# Reading a minibinder interface against a Streptomyces Clp N-terminal domain protein

The site on this target, a Clp protease N-terminal domain-containing protein from Streptomyces, poses a mixed chemical problem. Tryptophans, methionines and a tyrosine offer nonpolar surface, while charged residues lie close by. A binder has to cover the former without stranding the latter away from water or a partner.

Target sequence: MLLGRGVYRHLPLWKRWMLTFAGVNWAARPAWWAAMETYEQARRLGCREPGTEHILLAVLATHELALRHPHLAKEAAPGDDSRYAGGELLAGLGIDHAAVHRALTGGRVRLTADARPARAYLDAATRPYATSPAGSCALPAADPGTGPLIEALLHDDTRARQLIDALTPGS

Starting binder, 67 residues: MTEKEKEKLIKFFQYLRAFLKADGPIFKNDSSDKEILKIMLSVVEPYKDELGLTKEYDEFVKENGLN

Modelled complex:
Amino acid sequence: MLLGRGVYRHLPLWKRWMLTFAGVNWAARPAWWAAMETYEQARRLGCREPGTEHILLAVLATHELALRHPHLAKEAAPGDDSRYAGGELLAGLGIDHAAVHRALTGGRVRLTADARPARAYLDAATRPYATSPAGSCALPAADPGTGPLIEALLHDDTRARQLIDALTPGS
Amino acid sequence: MTEKEKEKLIKFFQYLRAFLKADGPIFKNDSSDKEILKIMLSVVEPYKDELGLTKEYDEFVKENGLN
């Protein structure tokens, strides 16, 4: 859903496709996919700078899309692949994109400032640990996916963690 | 990295570069789109030497302010 805050208009559909799926199977790289989607989730809510709540929305949105279209995630083998561990953890807590979006737009959850800028979490999640000998590093075989991203958000005092805590029953 | 994976990544970089050359001015005026482009490029950056793209990559990043 677009918030229509007037900051930016949608780019043409072909340009949006280029940013989302141009030549790379982003479903096989869910950390990168979620990182790019973070900026789109923030834009849709009228925010110029993303917060960790937009990272949370992006992990959920991309994970739910991958579940609905398993052929997109074929190389990543969702459900058995550690690259989707972040979305699987959230699903296991009963958290989905709609619930988080509703909590943010409904104003019922009080959020404080992130411990670190959201960009710091995204940068860490999209820097592969290419420790292989020269020329032997597989593209993106070292991608840890969304698991470490969500774990980092839960480790720090983040807006994402505050939302997860608020939405987790019996916590 | 397999030869197929190398070819895909080279094609991705070349396609992105050609695409931005055609529409770069519109694209560069959105700070969110710039950050998305930096994330897309981070797939290529660690492998630019292995792929033989270092000069083209560095010139592209400099020309488009994506560093």

All structures and all changes in binding described here are computed, and none has been checked by experiment.

At the start, the binder's helix 2 lays I36, I39, M40 and V43 across a patch formed by target W26, W32, A35, M36 and Y39. Binder D30 and D33 pair with target R43, while helix 1 contributes F12 and Y15. Mutations always refer to the binder. Each variant is compared with the parent sequence, the best design so far, and its mutations are kept only if it does better.

## F12E and F19L

Variant F12E/F19L shows a large predicted loss in affinity. In the parent, binder F12 rests on target V24 and W26, whereas F19, also in helix 1, has no stable partner. The variant cannot be placed reliably on the target. Putting a carboxylate against nonpolar side chains is the likelier cause, although the two mutations are not separated.

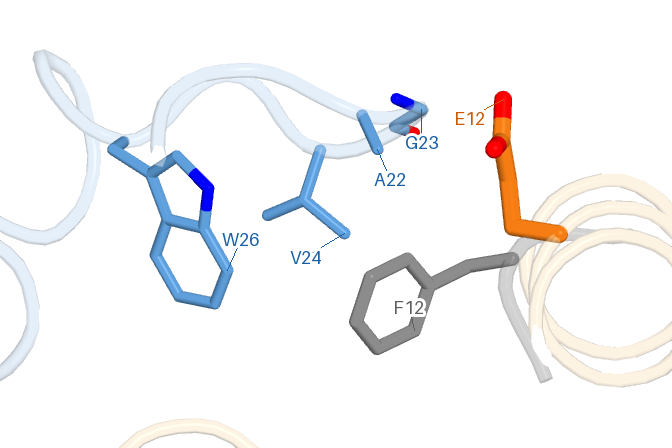
F12E overlaid on the parent's pose near target V24 and W26, with the old side chain gray, the new one orange and target residues blue. Here and below, any dashes link polar atoms that lie close in one sampled model; the text follows the consensus of the predictions, so the two can differ.

## D33L and Y47F

The binder with D33L and Y47F should bind far less avidly than the parent sequence. Leucine cannot replace the salt bridge from D33, in helix 2, to target R43. Loop residue Y47, which loses its hydroxyl, only grazes target A138, L139 and P140. No dependable binding mode emerges, plausibly because of the lost charge pair.

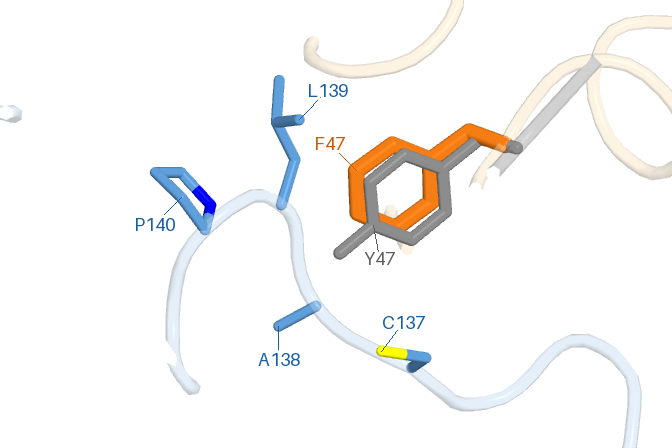
Y47F overlaid on the parent's pose beside target A138, L139 and P140.

## D33S and M40S

Checked in silico, D33S with M40S looks like a major downgrade. Serine is uncharged and too short to stand in for either residue: D33 pairs with target R43, and M40, in helix 2, lies against target W26 and M36. Either loss could explain why the variant finds no clear placement.

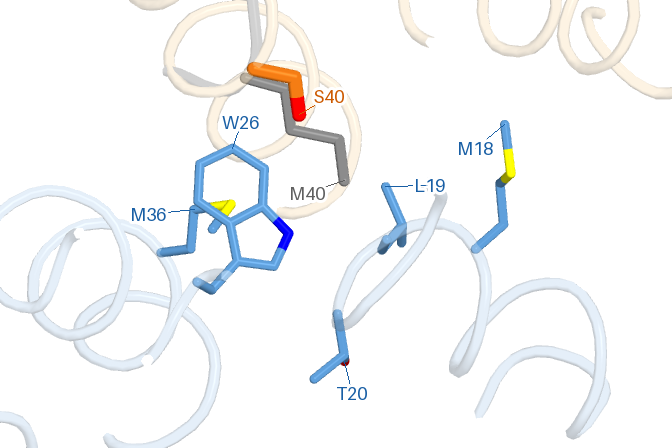
M40S overlaid on the parent's pose near target M18, W26 and M36.

## K8R and I36E

Variant K8R/I36E gives a computed loss in affinity. In helix 1, R8 settles against target G23, which K8 only brushed. E36 keeps the isoleucine's contacts with target M36 and Y39 and adds salt bridges to target K15 and R43. However, the binder shifts, bringing its E35 near the like-charged target D123. That repulsion, or the cost of stripping water from E36, may outweigh the new ion pairs.

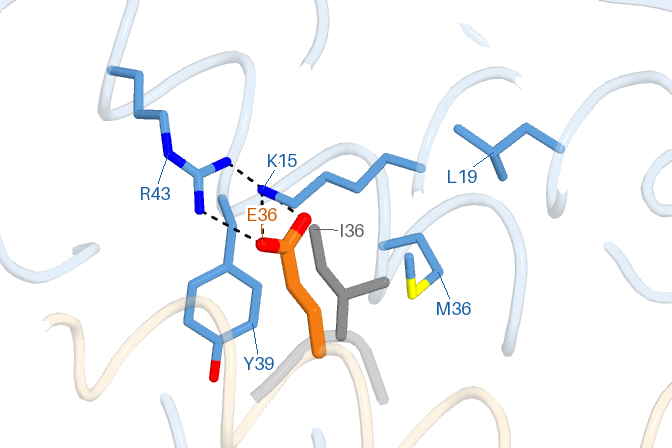
I36E among target K15, M36, Y39 and R43.

## D30Y and Y47K

With D30Y and Y47K, the binder is expected to hold the target much more weakly than its parent does. The first mutation removes a loop salt bridge to target R43, and the second puts a charge beside the nonpolar target stretch from A138 to P140. The complex becomes uncertain, and either change could be responsible.

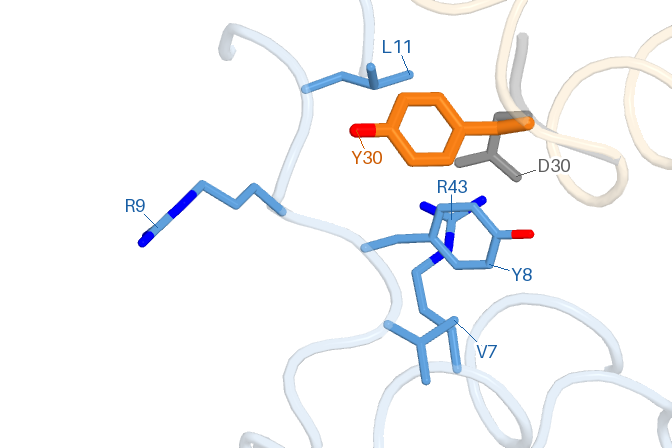
D30Y overlaid on the parent's pose near target Y8, R9, L11 and R43.

## F19Y and M40Q

In silico, F19Y with M40Q looks like a steep step down, with no trustworthy binding mode. Binder F19 has no lasting target contact to lose, so suspicion falls on M40Q. Glutamine is about as long as methionine, but its polar amide is a poor match for target W26 and M36.

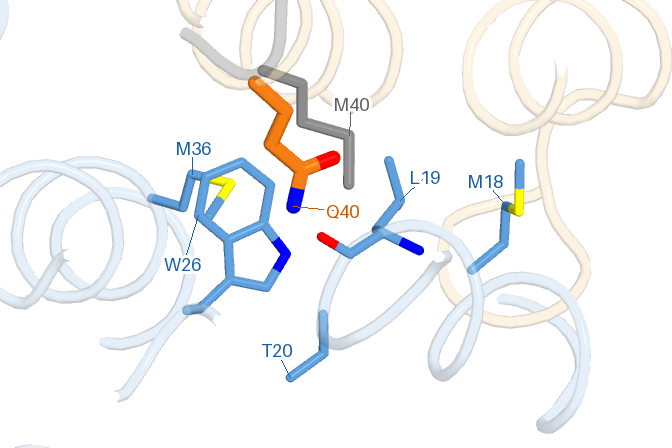
M40Q overlaid on the parent's pose near target M18, W26 and M36.

## Y15K and V43L

Variant Y15K/V43L brings a predicted gain in affinity. Binder Y15 lay against target A22, and its replacement only skims target W17, F21 and A22. In helix 2, L43 keeps the valine's contacts with target W26 and W32 and also reaches V24 and R29. The longer side chain probably fills this patch better, though the credit cannot be divided.

This variant becomes the parent sequence. In its shifted pose, binder F19 meets target W14, W17 and M18, and binder M40 also touches M18.

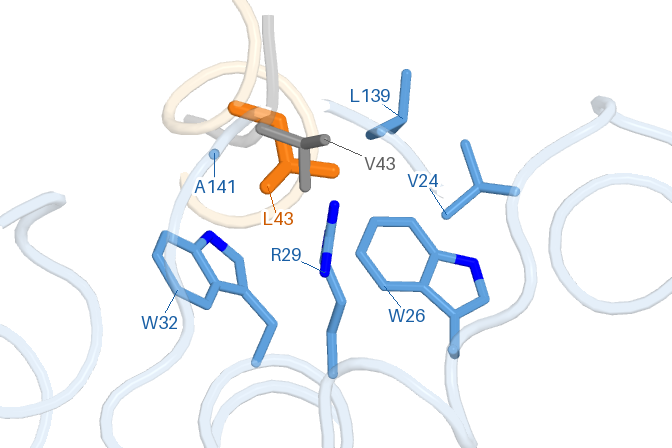
V43L against target V24, W26, R29 and W32.

## F19G and M40F

The binder carrying F19G and M40F should bind far less avidly than the new parent. Glycine removes the ring that covered target W14, W17 and M18, and it tends to destabilize helices. Phenylalanine keeps position 40 nonpolar but may be too rigid for the space among target M18, W26 and M36. No reliable complex is available to distinguish these explanations.

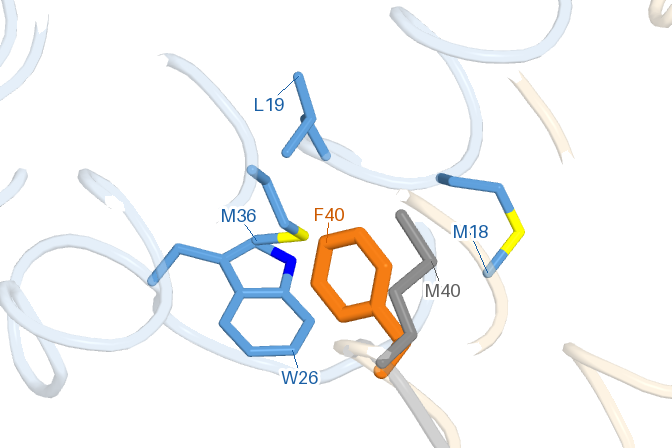
M40F overlaid on the parent's pose among target M18, W26 and M36.

## I39A and L43V

Modelled together, I39A and L43V look like a severe downgrade and leave the binder without a settled position. Binder I39 contacts target W32, A35, M36 and Y39, and its backbone hydrogen-bonds to W32. Alanine could keep that bond but little of the packing. Returning to valine at 43 shortens a neighbor on the same helix face, probably compounding the loss.

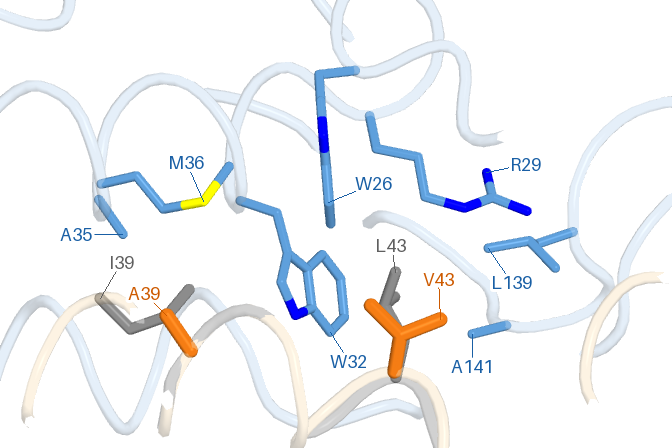
I39A and L43V overlaid on the parent's pose near target W26, W32, A35 and M36.

## I39K and M40L

Variant I39K/M40L comes out with a large computed loss in affinity and no convincing placement. Lysine brings a charge to the nonpolar surface around target W32 and M36. Leucine is a milder substitution, but it branches where methionine extends toward target M18, W26 and M36. The charge seems the greater insult, though leucine is not tested alone.

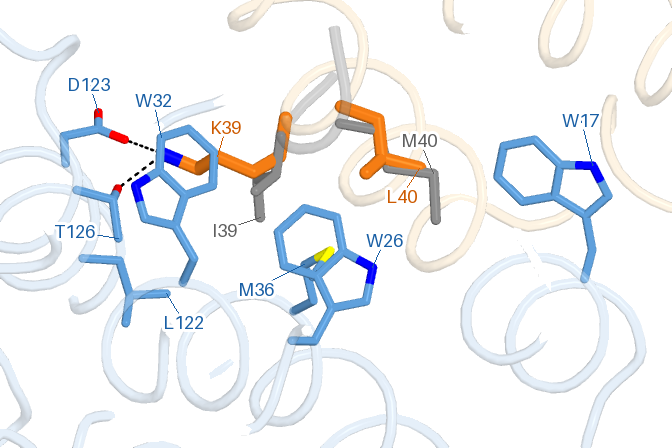
I39K and M40L near target W26, W32, M36 and D123.

## S31Y and S32A

With S31Y and S32A, the binder is predicted to bind far more avidly than the parent sequence. At the start of helix 2, S31 had no regular partner, whereas Y31 lies against target R48 and E49 and hydrogen-bonds to E49. A32 keeps the contact with target Y39 and adds one with R43. Tyrosine's reach and alanine's preference for helices may both help, despite lost packing of binder F19 on target W17 and binder I39 on target W32. Both mutations enter the parent sequence.

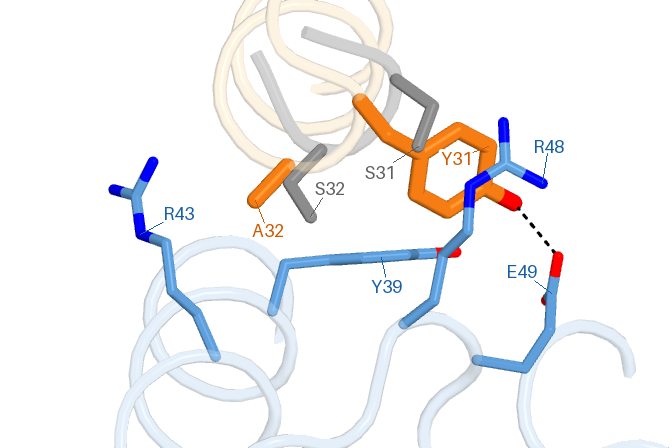
S31Y and S32A beside target Y39, R43, R48 and E49.

## E5R and S42R

Checked computationally, E5R with S42R looks like a downgrade. In helix 1, E5 rested on target P140, while R5 only grazes G23 and A138. In helix 2, R42 trades the serine's hydrogen bond to target W32 for packing on that ring, a salt bridge to target D123 and a hydrogen bond to T126.

The binder moves, gaining contacts with target W14 and M18 but losing the bond from its I39 backbone to W32 and its Y47 contact with P140. The hydrogen bonds to W32 may be worth more than their replacements.

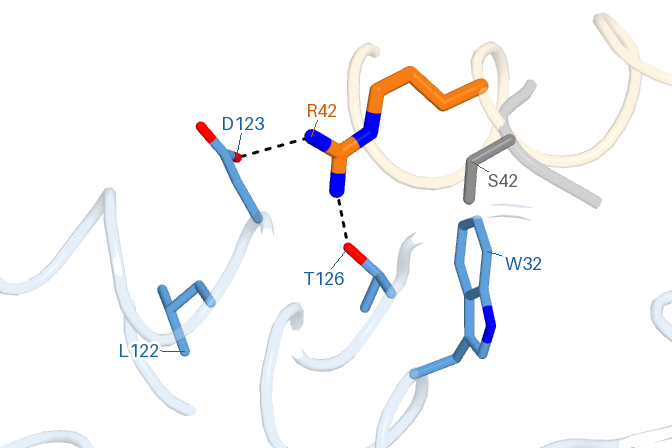
S42R near target W32, D123 and T126.

## F19Q and E35D

Variant F19Q/E35D suffers a large predicted drop in affinity. Position 19 moves from target M18 to W17. In helix 2, E35 touched target Y39 and paired with R119, but the shorter D35 keeps only Y39. As the pose shifts, binder Y31 loses its hydrogen bond to target E49, and binder D33 its salt bridge to R43. One missing methylene may disturb this polar network, although glutamine's polarity could also contribute.

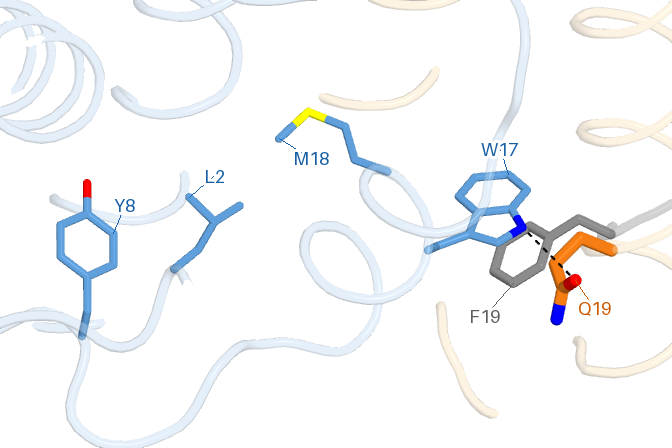
F19Q near target W17 and M18.

## I26Y and F27G

The binder with I26Y and F27G should bind much less avidly than its parent. Neither loop position touches the target consistently, before or after, so their contacts do not explain the result. The pose does shift, perhaps because removing the phenylalanine loosens the loop leading into helix 2.

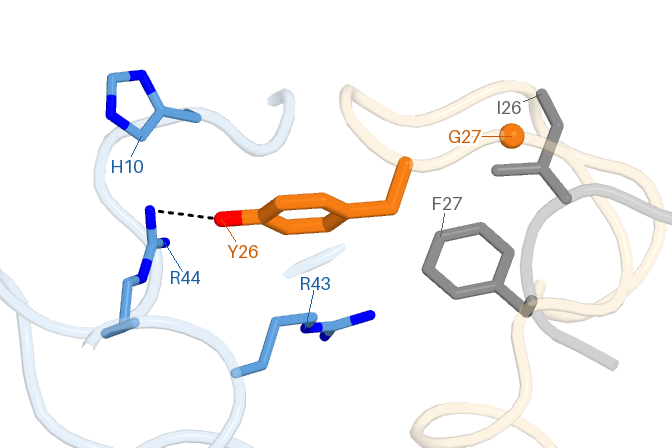
I26Y and F27G near target H10, R43 and R44, with the old binder laid onto the new pose.

## F19L and E50D

In silico, F19L with E50D looks like an upgrade. Binder F19 touched target M18, whereas L19 nestles against L13, W14 and W17. In the adjusted pose, binder F12 and K15 gain target W17 and binder L16 gains W14, while K15 leaves target A22. Loop position 50 stays out of contact, so leucine's fit is the likelier cause. F19L also appeared in the unplaceable F12E variant, but with a different partner and parent. Both mutations are carried forward.

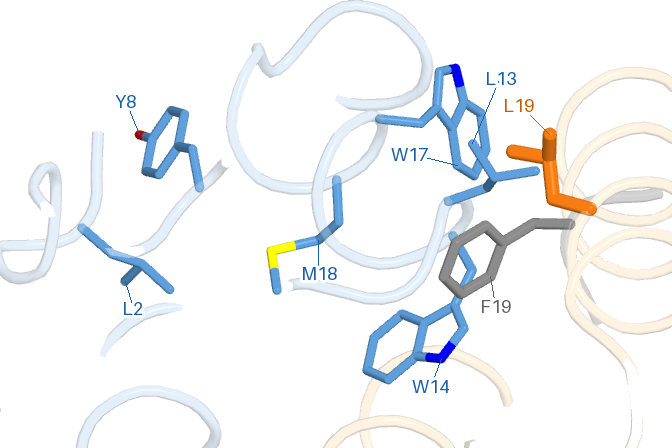
F19L near target L13, W14, W17 and M18.

## L16F and D30Y

Variant L16F/D30Y shows a large computed loss in affinity, and its position on the target is unresolved. Phenylalanine may crowd target W14 and W17, where L16 fits. D30Y again removes a salt bridge to target R43. Its poor showing with two different partners suggests, without proving, that the aspartate matters.

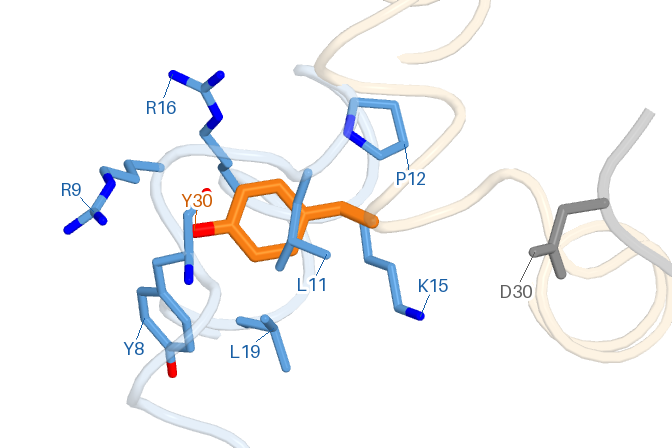
D30Y overlaid on the parent's pose near target L11, P12, K15 and R16.

## E35D and L37V

With E35D and L37V, binding is expected to be far weaker than the parent's, and no secure pose is found. Both mutations shorten helix 2 side chains: E35 reaches target R119, and L37 reaches target W14. Keeping the charge or the nonpolar character may not suffice when the reach is lost.

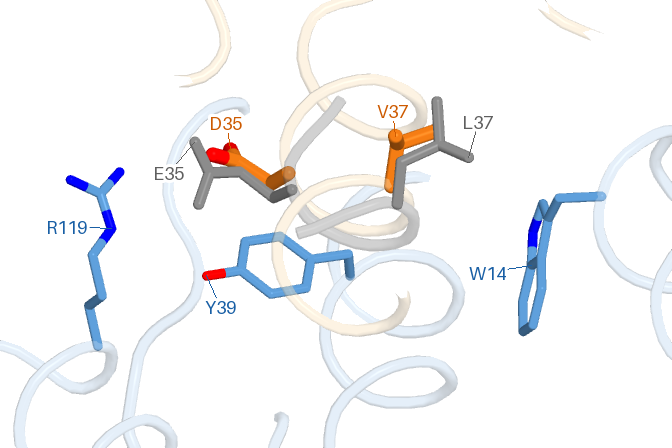
E35D and L37V near target W14, Y39 and R119.

## A32S and E35S

Checked in silico, A32S with E35S looks like a sharp downgrade, without a credible binding mode. Both original residues touch target Y39, and E35 also pairs with target R119. Serine at 32 was compatible with a defined complex in earlier parents, so the missing carboxylate is the stronger suspect.

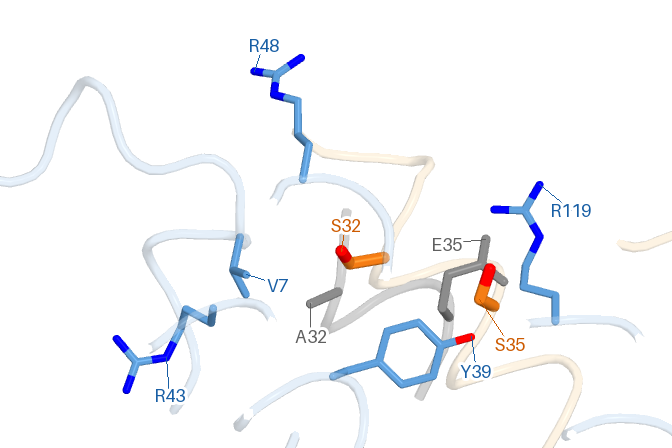
A32S and E35S near target Y39, R43 and R119.

## M1Q and L20E

Variant M1Q/L20E yields a large predicted loss in affinity. The terminal M1 only brushed target C137, but L20, in helix 1, lay on target W14. Neither replacement holds a contact. The binder shifts, and its K15, L16 and L19 lose target W17, W14 and L13, respectively, while its Y47 gains a hydrogen bond to the target A141 backbone. The glutamate probably pulls helix 1 off this nonpolar patch.

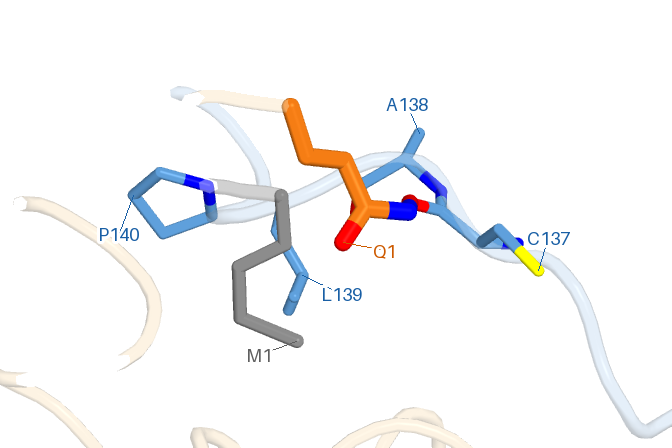
M1Q near target C137, A138, L139 and P140.

## What this target wants from a binder

The best design carries Y15K, F19L, S31Y, S32A, V43L and E50D. It is predicted to bind far better than the starting binder, with a confidently modelled interface.

Final binder: MTEKEKEKLIKFFQKLRALLKADGPIFKNDYADKEILKIMLSLVEPYKDDLGLTKEYDEFVKENGLN

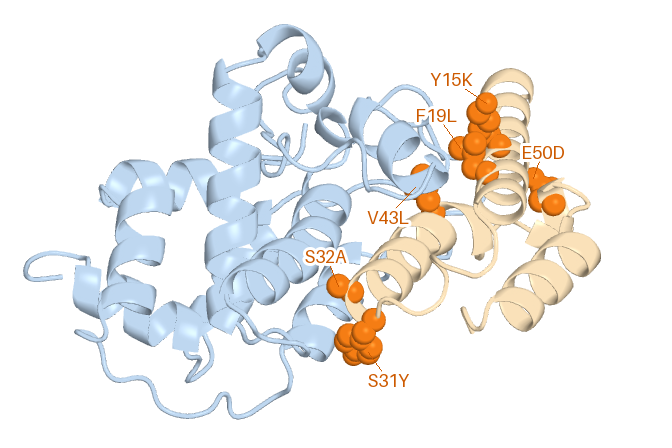
The final complex, with the target pale blue, the binder pale orange and the side chains that differ from the start shown as orange spheres.

Because mutations came in pairs, the preferences at single positions are inferences. The predictions favor a nonpolar face on binder helix 2, with I36, I39, M40 and L43 covering the target surface around W26, W32, M36 and Y39. Every variant that replaces M40 fares much worse. On helix 1, they favor binder F12 against target V24 and W26, and leucines at 16, 19 and 20 around target W14, which binder L37 also touches.

Around this core, the models favor polar groups of the right reach. Binder D30 and D33 pair with target R43, and D33 also with target K15. Binder E35 reaches target R119, and binder Y31, beside a small A32, hydrogen-bonds to target E49 and R119. Binder S42 and the I39 backbone hydrogen-bond to target W32.

The predictions argue against putting charges on the nonpolar faces, trimming the core side chains, removing or shortening the acidic residues that meet the target's arginines, and stripping the loop around binder F27. Extra salt bridges are no guarantee of better predicted binding when they come with a displaced pose.